# Designing a minibinder against a clostridial Spo0A homolog

The binder covers a largely helical surface of the Stage 0 sporulation protein A homolog from Clostridia. Target residues L19, L22, A23, L104 and I108 form a hydrophobic patch, bordered by Y14, T18, P101 and the acidic E25, E31, D103 and D105.

Target sequence: MSGKKKVLVVDDQYGIRTLLTLALEKHDIKEAVNGQQAIELAKSWEPHLIIIDMKMPILNGLDTISSLKEMKLKSKILLMTAYEDDLEYDKTYIAGLISKPFDLDKLILLVDDILLKNPNT

Starting binder, 69 residues: MSLKEELIKAIKQFFPDPEDYEFIESMSEQSQKTLLRFIVNNPDELRKRGLSDEEIAKIKKEAKKVLKQ

Modelled complex:
């Protein structure tokens, strides 16, 4: 049987969260609207993958990622960003990156690749 | 009306908040078709987000017309 994975979607825009939830509905999805909610859910729910938007109010994506890294969670990170080539981020910590506006089919394939290829590392 | 305009119109029935229109319109036609298919094929998710069975049926009927092109 194909196994559901736990995916946390972090974006302040309702339409983006809804689009991702619909596109990834074969998995178990929870949503967070900011970095603080994301950190709380990451602790309590321990998702396999966190898809996180770079630009958010209150706690931005990079600050959220830094906090998650300090917590030593095994969750993989997919970063969504409108800023493609000028980002400074730890490439060894981020499992993938996708630019907005994104190709929905490419997103689905990237998520599946991240979740299926390295389940225990 | 062009195919892309029809796709956008159909998708907006599910995304009534104008704040979401810019990203819907910026999507490629292929991504718009993919999103519309996910909307049609996930009635339980539509119910969770507050749509009535009547609204879901209307969206599915319109989507089938557009996707048959």
């Amino acid at each position: 049987m194909s196994g559901k994975k736990k995916v946390l979607v972090v974006d302040d825009q309702y339409g983006i969260r809804t689009l991702l939830t619909l596109a990834l509905e074969k998995h178990d999805i929870k949503e967070a609207v900011n970095g603080q909610q994301a950190i709380e859910l990451a602790k309590s729910w321990e998702p396999h993958l966190i898809i996180i938007d770079m630009k958010m109010p209150i706690l931005n994506g990079l600050d959220t990622i830094s906090s998650l890294k300090e917590m030593k969670l095994k969750s993989k990170i997919l970063l969504m960003t409108a800023y493609e080539d000028d980002l400074e981020y730890d490439k060894t910590y981020i499992a993938g990156l996708i630019s907005k506006p994104f190709d929905l089919d490419k997103l689905i394939l990237l998520v599946d690749d991240i979740l299926l290829k390295n389940p225990n590392t | 009306m062009s195919l892309k305009e029809e796709l956008i119109k159909a998708i907006k029935q599910f995304f009534p908040d104008p704040e979401d229109y810019e990203f819907i319109e910026s999507m490629s036609e292929q991504s718009q078709k993919t999103l519309l298919r996910f909307i049609v094929n996930n009635p339980d998710e539509l119910r969770k987000r507050g749509l009535s069975d009547e609204e879901i049926a209307k969206i599915k009927k319109e989507a089938k017309k557009v996707l048959k092109q």

All structures and binding effects here are computed, and only experiments could confirm them. Each step mutates the baseline, the best binder so far. Residues belong to the binder unless marked as the target's.

## Step 1: F23S, T34R, L35R, R49Q

Q: F23 contacts target G15, I16 and L19; T34, target L104 and D105; L35, target L19; and R49, target T18 and E31. What follows from F23S, T34R, L35R and R49Q?

A: The variant ranks far lower, with no reliable binding pose. Putting polar and charged groups against hydrophobic surface probably contributes.

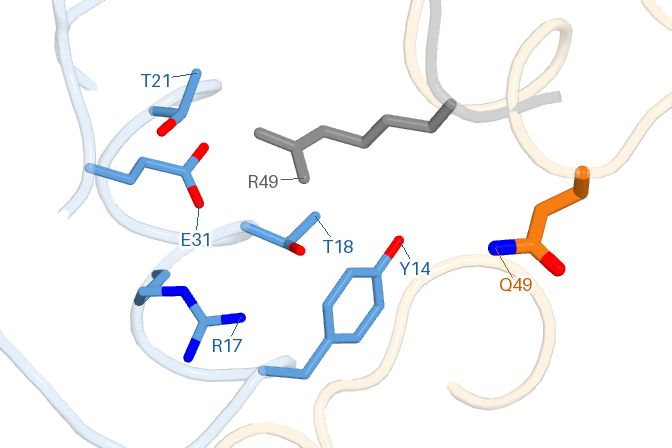
R49Q overlaid on the baseline pose near target T18 and E31, with the old side chain gray, the new one orange and target residues blue. In every panel, a dashed line is a polar contact in that particular model; the text follows the consensus of the predictions, so the two can differ.

## Step 2: E6Q, N42S

Q: E6 has no steady target contact, while N42 rests against target E25. How do E6Q and N42S fare?

A: Predicted affinity increases, and both enter the baseline. S42 hydrogen-bonds to target E25, a plausible source of the gain, although Q6, still off the interface, may contribute.

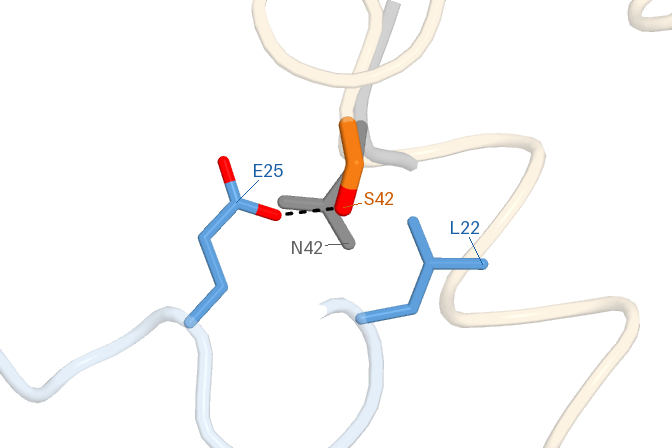
N42S beside target L22 and E25.

## Step 3: F14N, E45Q, R49S

Q: F14 covers target T18 and L22. E45 touches target T21 and L22 near the like-charged target E31, with which R49 forms a salt bridge. What do F14N, E45Q and R49S do?

A: They are predicted to be strongly deleterious, and no dependable pose emerges. Lost contacts may outweigh any relief of charge repulsion.

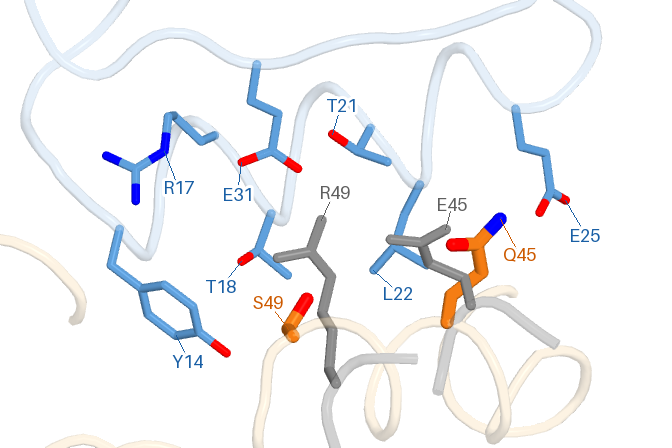
R49S and E45Q near target T18, L22 and E31.

## Step 4: E19L, Q30I

Q: E19 grazes target Q13, and Q30 grazes target D105. What happens with E19L and Q30I?

A: The modelled interaction gets weaker. L19 still only brushes target Q13, and I30 has no stable partner, so both hydrophobic groups probably remain exposed.

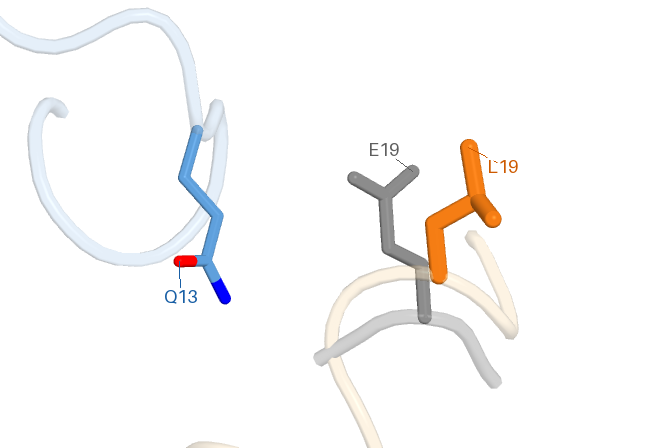
E19L beside target Q13.

## Step 5: F38L, D44N, E45T

Q: F38 meets target L22, A23 and I108, D44 has no steady partner, and E45 lies near target E31. How does the binder respond to F38L, D44N and E45T?

A: Predicted affinity increases greatly, making this the baseline. L38 keeps target L22 and A23, T45 hydrogen-bonds to target E25, and L35 gains target L104. Removing negative charge near target acids and seating a smaller side chain could both help; their shares are unknown.

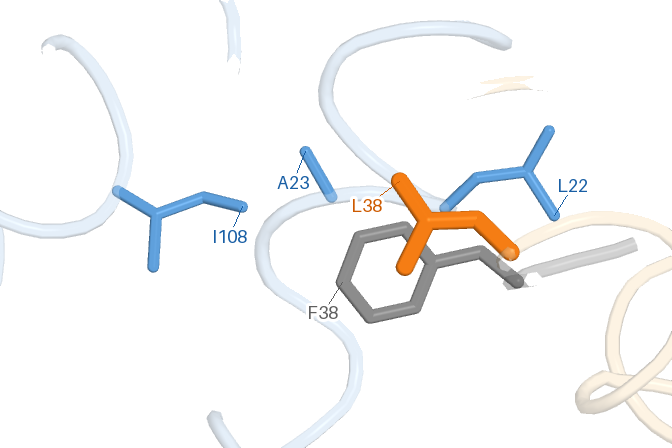
F38L with target L22, A23 and I108.

## Step 6: S26D, S31E, L35F, N41E

Q: S26 touches target P101, S31 hydrogen-bonds to the target L104 backbone, L35 contacts target L19 and L104, and N41 skims target E25. Where do S26D, S31E, L35F and N41E rank?

A: Far lower. D26 loses its contact, E31 loses the hydrogen bond, and F35 trades target L104 for L22. Adding acids near an acidic surface is probably unfavorable too.

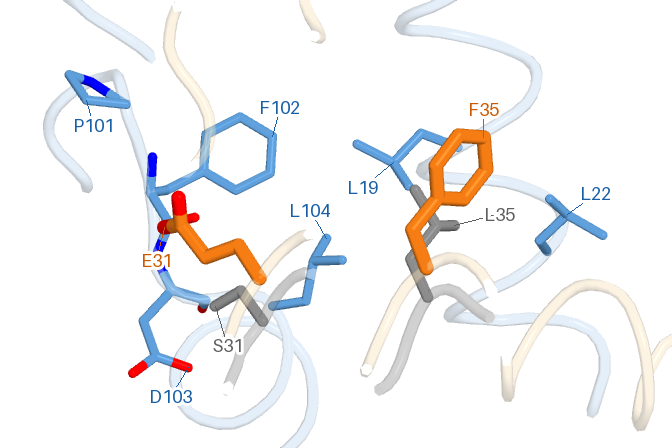
S31E and L35F near target L19, L22 and L104.

## Step 7: Q30R, S31A, T45I

Q: Q30 lies at the edge of target D105, while S31 and T45 hydrogen-bond to target L104 and E25, respectively. What comes of Q30R, S31A and T45I?

A: They are predicted to impair binding severely. R30 forms salt bridges with target D103 and D105, but these apparently cannot offset the hydrogen bonds lost with the hydroxyls at 31 and 45.

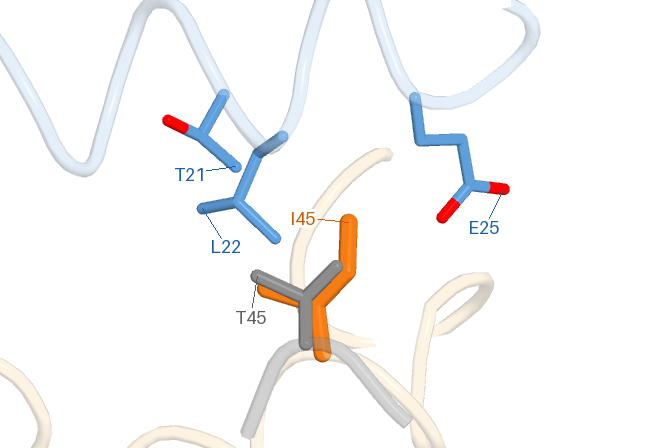
T45I with target T21, L22 and E25.

## Step 8: F23M, S26A, K58E

Q: F23 spans target Q13, G15, I16 and L19, S26 meets target P101, and K58 has no regular partner. What is the effect of F23M, S26A and K58E?

A: Predicted affinity decreases. M23 keeps most of the ring's contacts, but A26 leaves target P101, and M27 and L35 each lose a target leucine. Looser packing may be responsible.

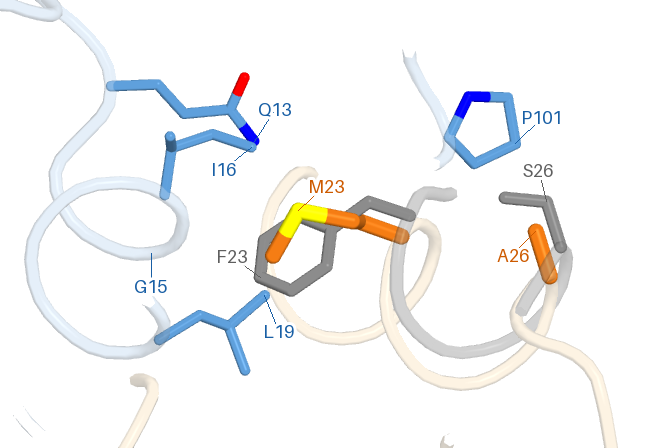
F23M and S26A near target I16, L19 and P101.

## Step 9: S26A, E62M

Q: S26 sits against target P101, whereas E62 makes no lasting contact. How do S26A and E62M compare with the baseline?

A: They rank lower. A26 only grazes target P101, and M62 finds no partner. S26A is shared with the previous step, which suggests, without proving, that serine matters here.

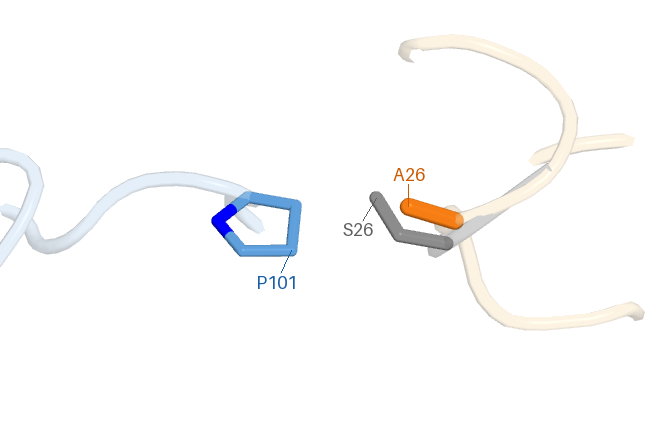
S26A beside target P101.

## Step 10: F14A, F23M, R49Q

Q: F14 contacts target T18 and L22, F23 covers target Q13, G15, I16 and L19, and R49 touches target Y14, T18 and E31. What results from F14A, F23M and R49Q?

A: The combination is predicted to be about neutral, and the baseline stays. A14 loses its contacts and Q49 the salt bridge, but M23 keeps most of its packing. F15 now reaches target L22, perhaps compensating.

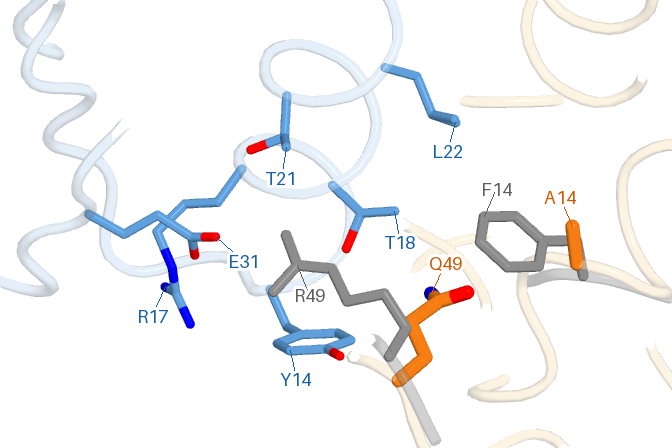
R49Q and F14A near target T18, L22 and E31.

## Step 11: D20Y, S31Y

Q: D20 hydrogen-bonds to target Q13, and S31 to the target L104 backbone. How do D20Y and S31Y perform?

A: The modelled interaction gets much weaker. Y20 meets target Y14, while Y31 contacts target L19 and L104 and bonds to the target F102 backbone. Both original hydrogen bonds vanish, and the bulky rings may shift the binder.

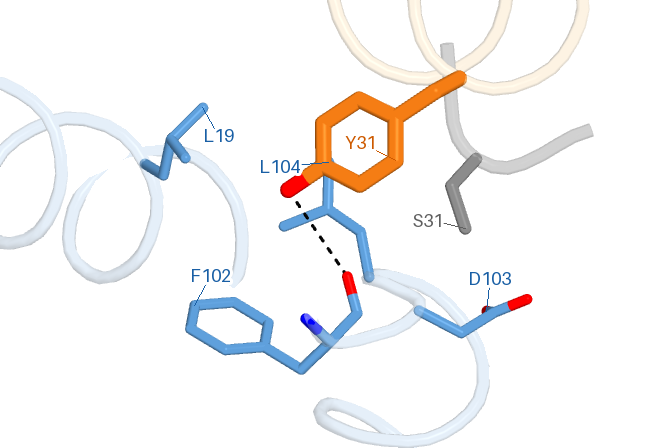
S31Y with target L19, F102 and L104.

## Step 12: F14Q, S26W, T45K

Q: F14 lies on target T18 and L22, S26 on target P101, and T45 on target L22 and E25. What do F14Q, S26W and T45K bring?

A: A far lower rank and no trustworthy pose. Since F14A was tolerated in step 10, crowding at the small residues 26 and 45 is a reasonable suspect.

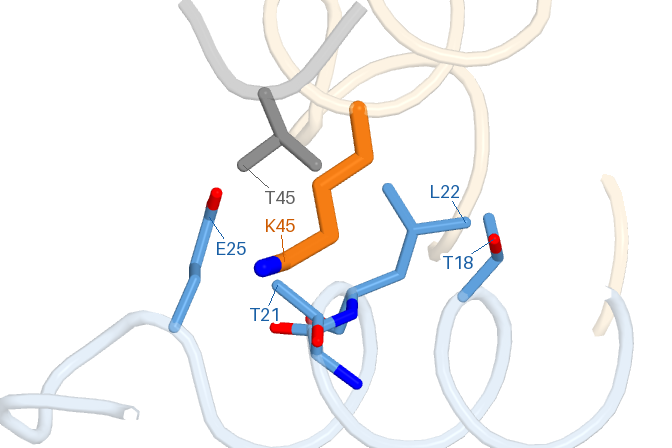
T45K overlaid on the baseline pose near target L22 and E25.

## Step 13: F15K, S26G, L38F, R49E

Q: F15 contacts target G15, T18 and L19; S26, target P101; L38, target L22 and A23; and R49, target Y14, T18 and E31. What follows from F15K, S26G, L38F and R49E?

A: Predicted affinity decreases sharply, and the pose becomes uncertain. K15 would bring charge to hydrophobic surface and E49 would face target E31, though neither effect is isolated.

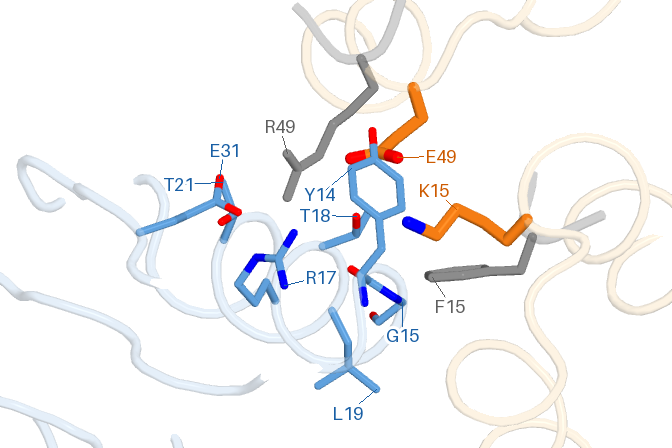
R49E and F15K overlaid on the baseline pose near target T18, L19 and E31.

## Step 14: K9E, A10V, F15L, E19K

Q: K9 and A10 lack steady partners, F15 rests on target G15, T18 and L19, and E19 contacts target Q13. How do K9E, A10V, F15L and E19K fare?

A: They are predicted to improve binding, and all join the baseline. L15 contacts target Y14 and T18, K19 leaves target Q13, and L38 gains target I108. Repacking may help, but the contacts single out no cause.

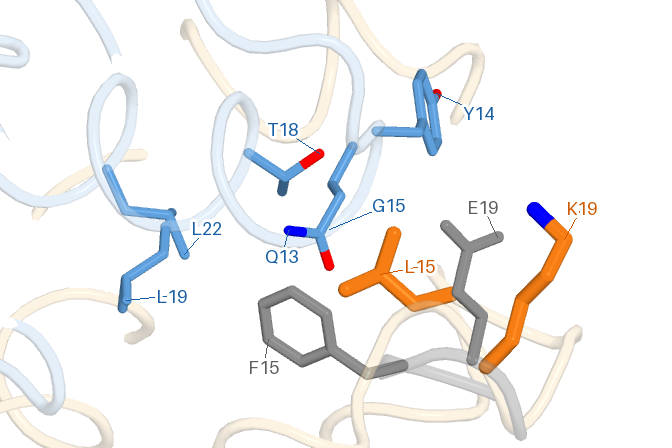
F15L and E19K near target Q13, Y14 and T18.

## Step 15: S31N, K64R

Q: S31 touches target L104 and bonds to its backbone, while K64 has no stable contact. What do S31N and K64R do?

A: Predicted affinity is about unchanged, so neither is kept. N31 preserves the backbone bond and adds one to target D105, suggesting that a compact hydrogen-bond donor suits this position.

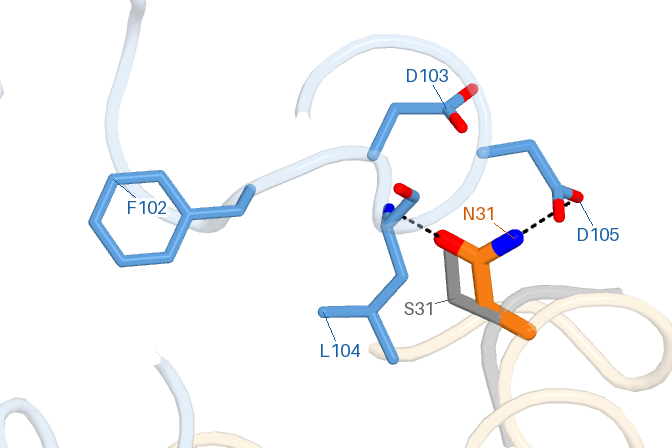
S31N with target D103, L104 and D105.

## Step 16: F23R, R49Q

Q: F23 covers target G15, I16 and L19, and R49 bonds to target Y14, T18 and E31. What happens with F23R and R49Q?

A: The pair is predicted to be highly deleterious, leaving no credible pose. R49Q was tolerated in step 10, so charge at the hydrophobic position 23 is the likelier cause.

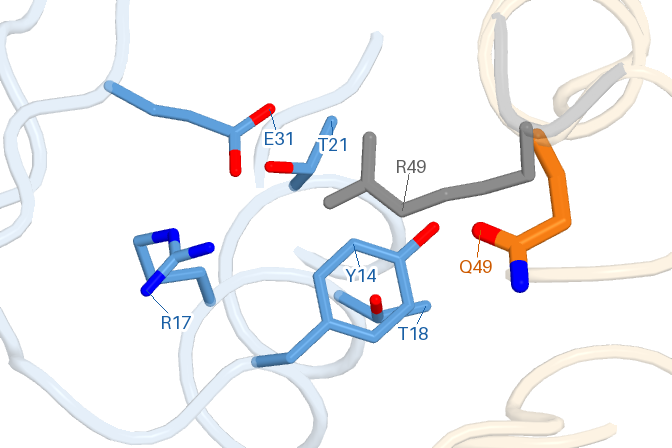
R49Q overlaid on the baseline pose near target Y14, T18 and E31.

## Step 17: F23L, I39R

Q: F23 sits over target G15, I16 and L19, and I39 brushes target L22. Where do F23L and I39R rank?

A: Much lower. L23 keeps the same partners, R39 has none, and S26 loses target P101. The contacts explain little of this drop; R39 might disturb the binder's own packing.

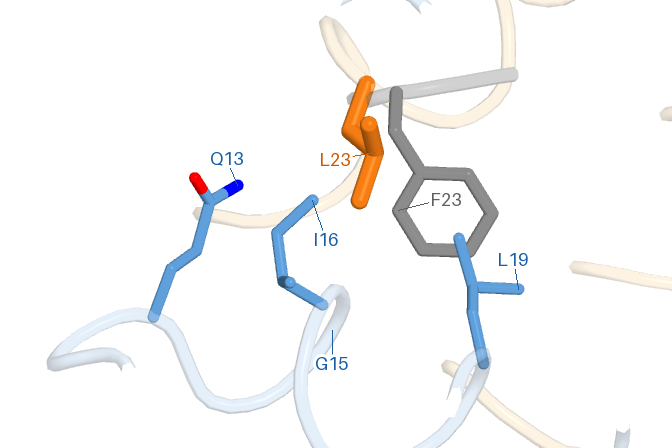
F23L with target G15, I16 and L19.

## What this target wants

The best design comes from step 14 and ranks far above the start, with a confidently predicted interface. It carries E6Q, K9E, A10V, F15L, E19K, F38L, N42S, D44N and E45T.

Final binder: MSLKEQLIEVIKQFLPDPKDYEFIESMSEQSQKTLLRLIVNSPNTLRKRGLSDEEIAKIKKEAKKVLKQ

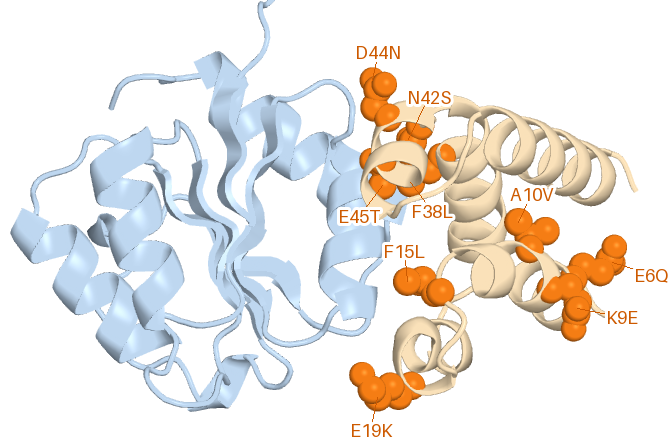
The final complex, with the target pale blue, the binder pale orange and mutated side chains as orange spheres.

The predictions favor hydrophobic side chains along the target's nonpolar patch: L15, F23, M27, L35 and L38. Around them, they favor small polar residues: S26 against target P101, S31 or asparagine bonding to the target L104 backbone, T34 at target D105, and S42 and T45 beside target E25. K48 and R49 complement target E31, although the R49 salt bridge and the F14 ring were dispensable in one combination.

The predictions argue against charge at 15, 23 or 35, added acids near the target's acidic rim, bulk at 26, 31 or 45, and removing the hydroxyls there in favor of nonpolar groups. Every step combined mutations, so these preferences remain inferences.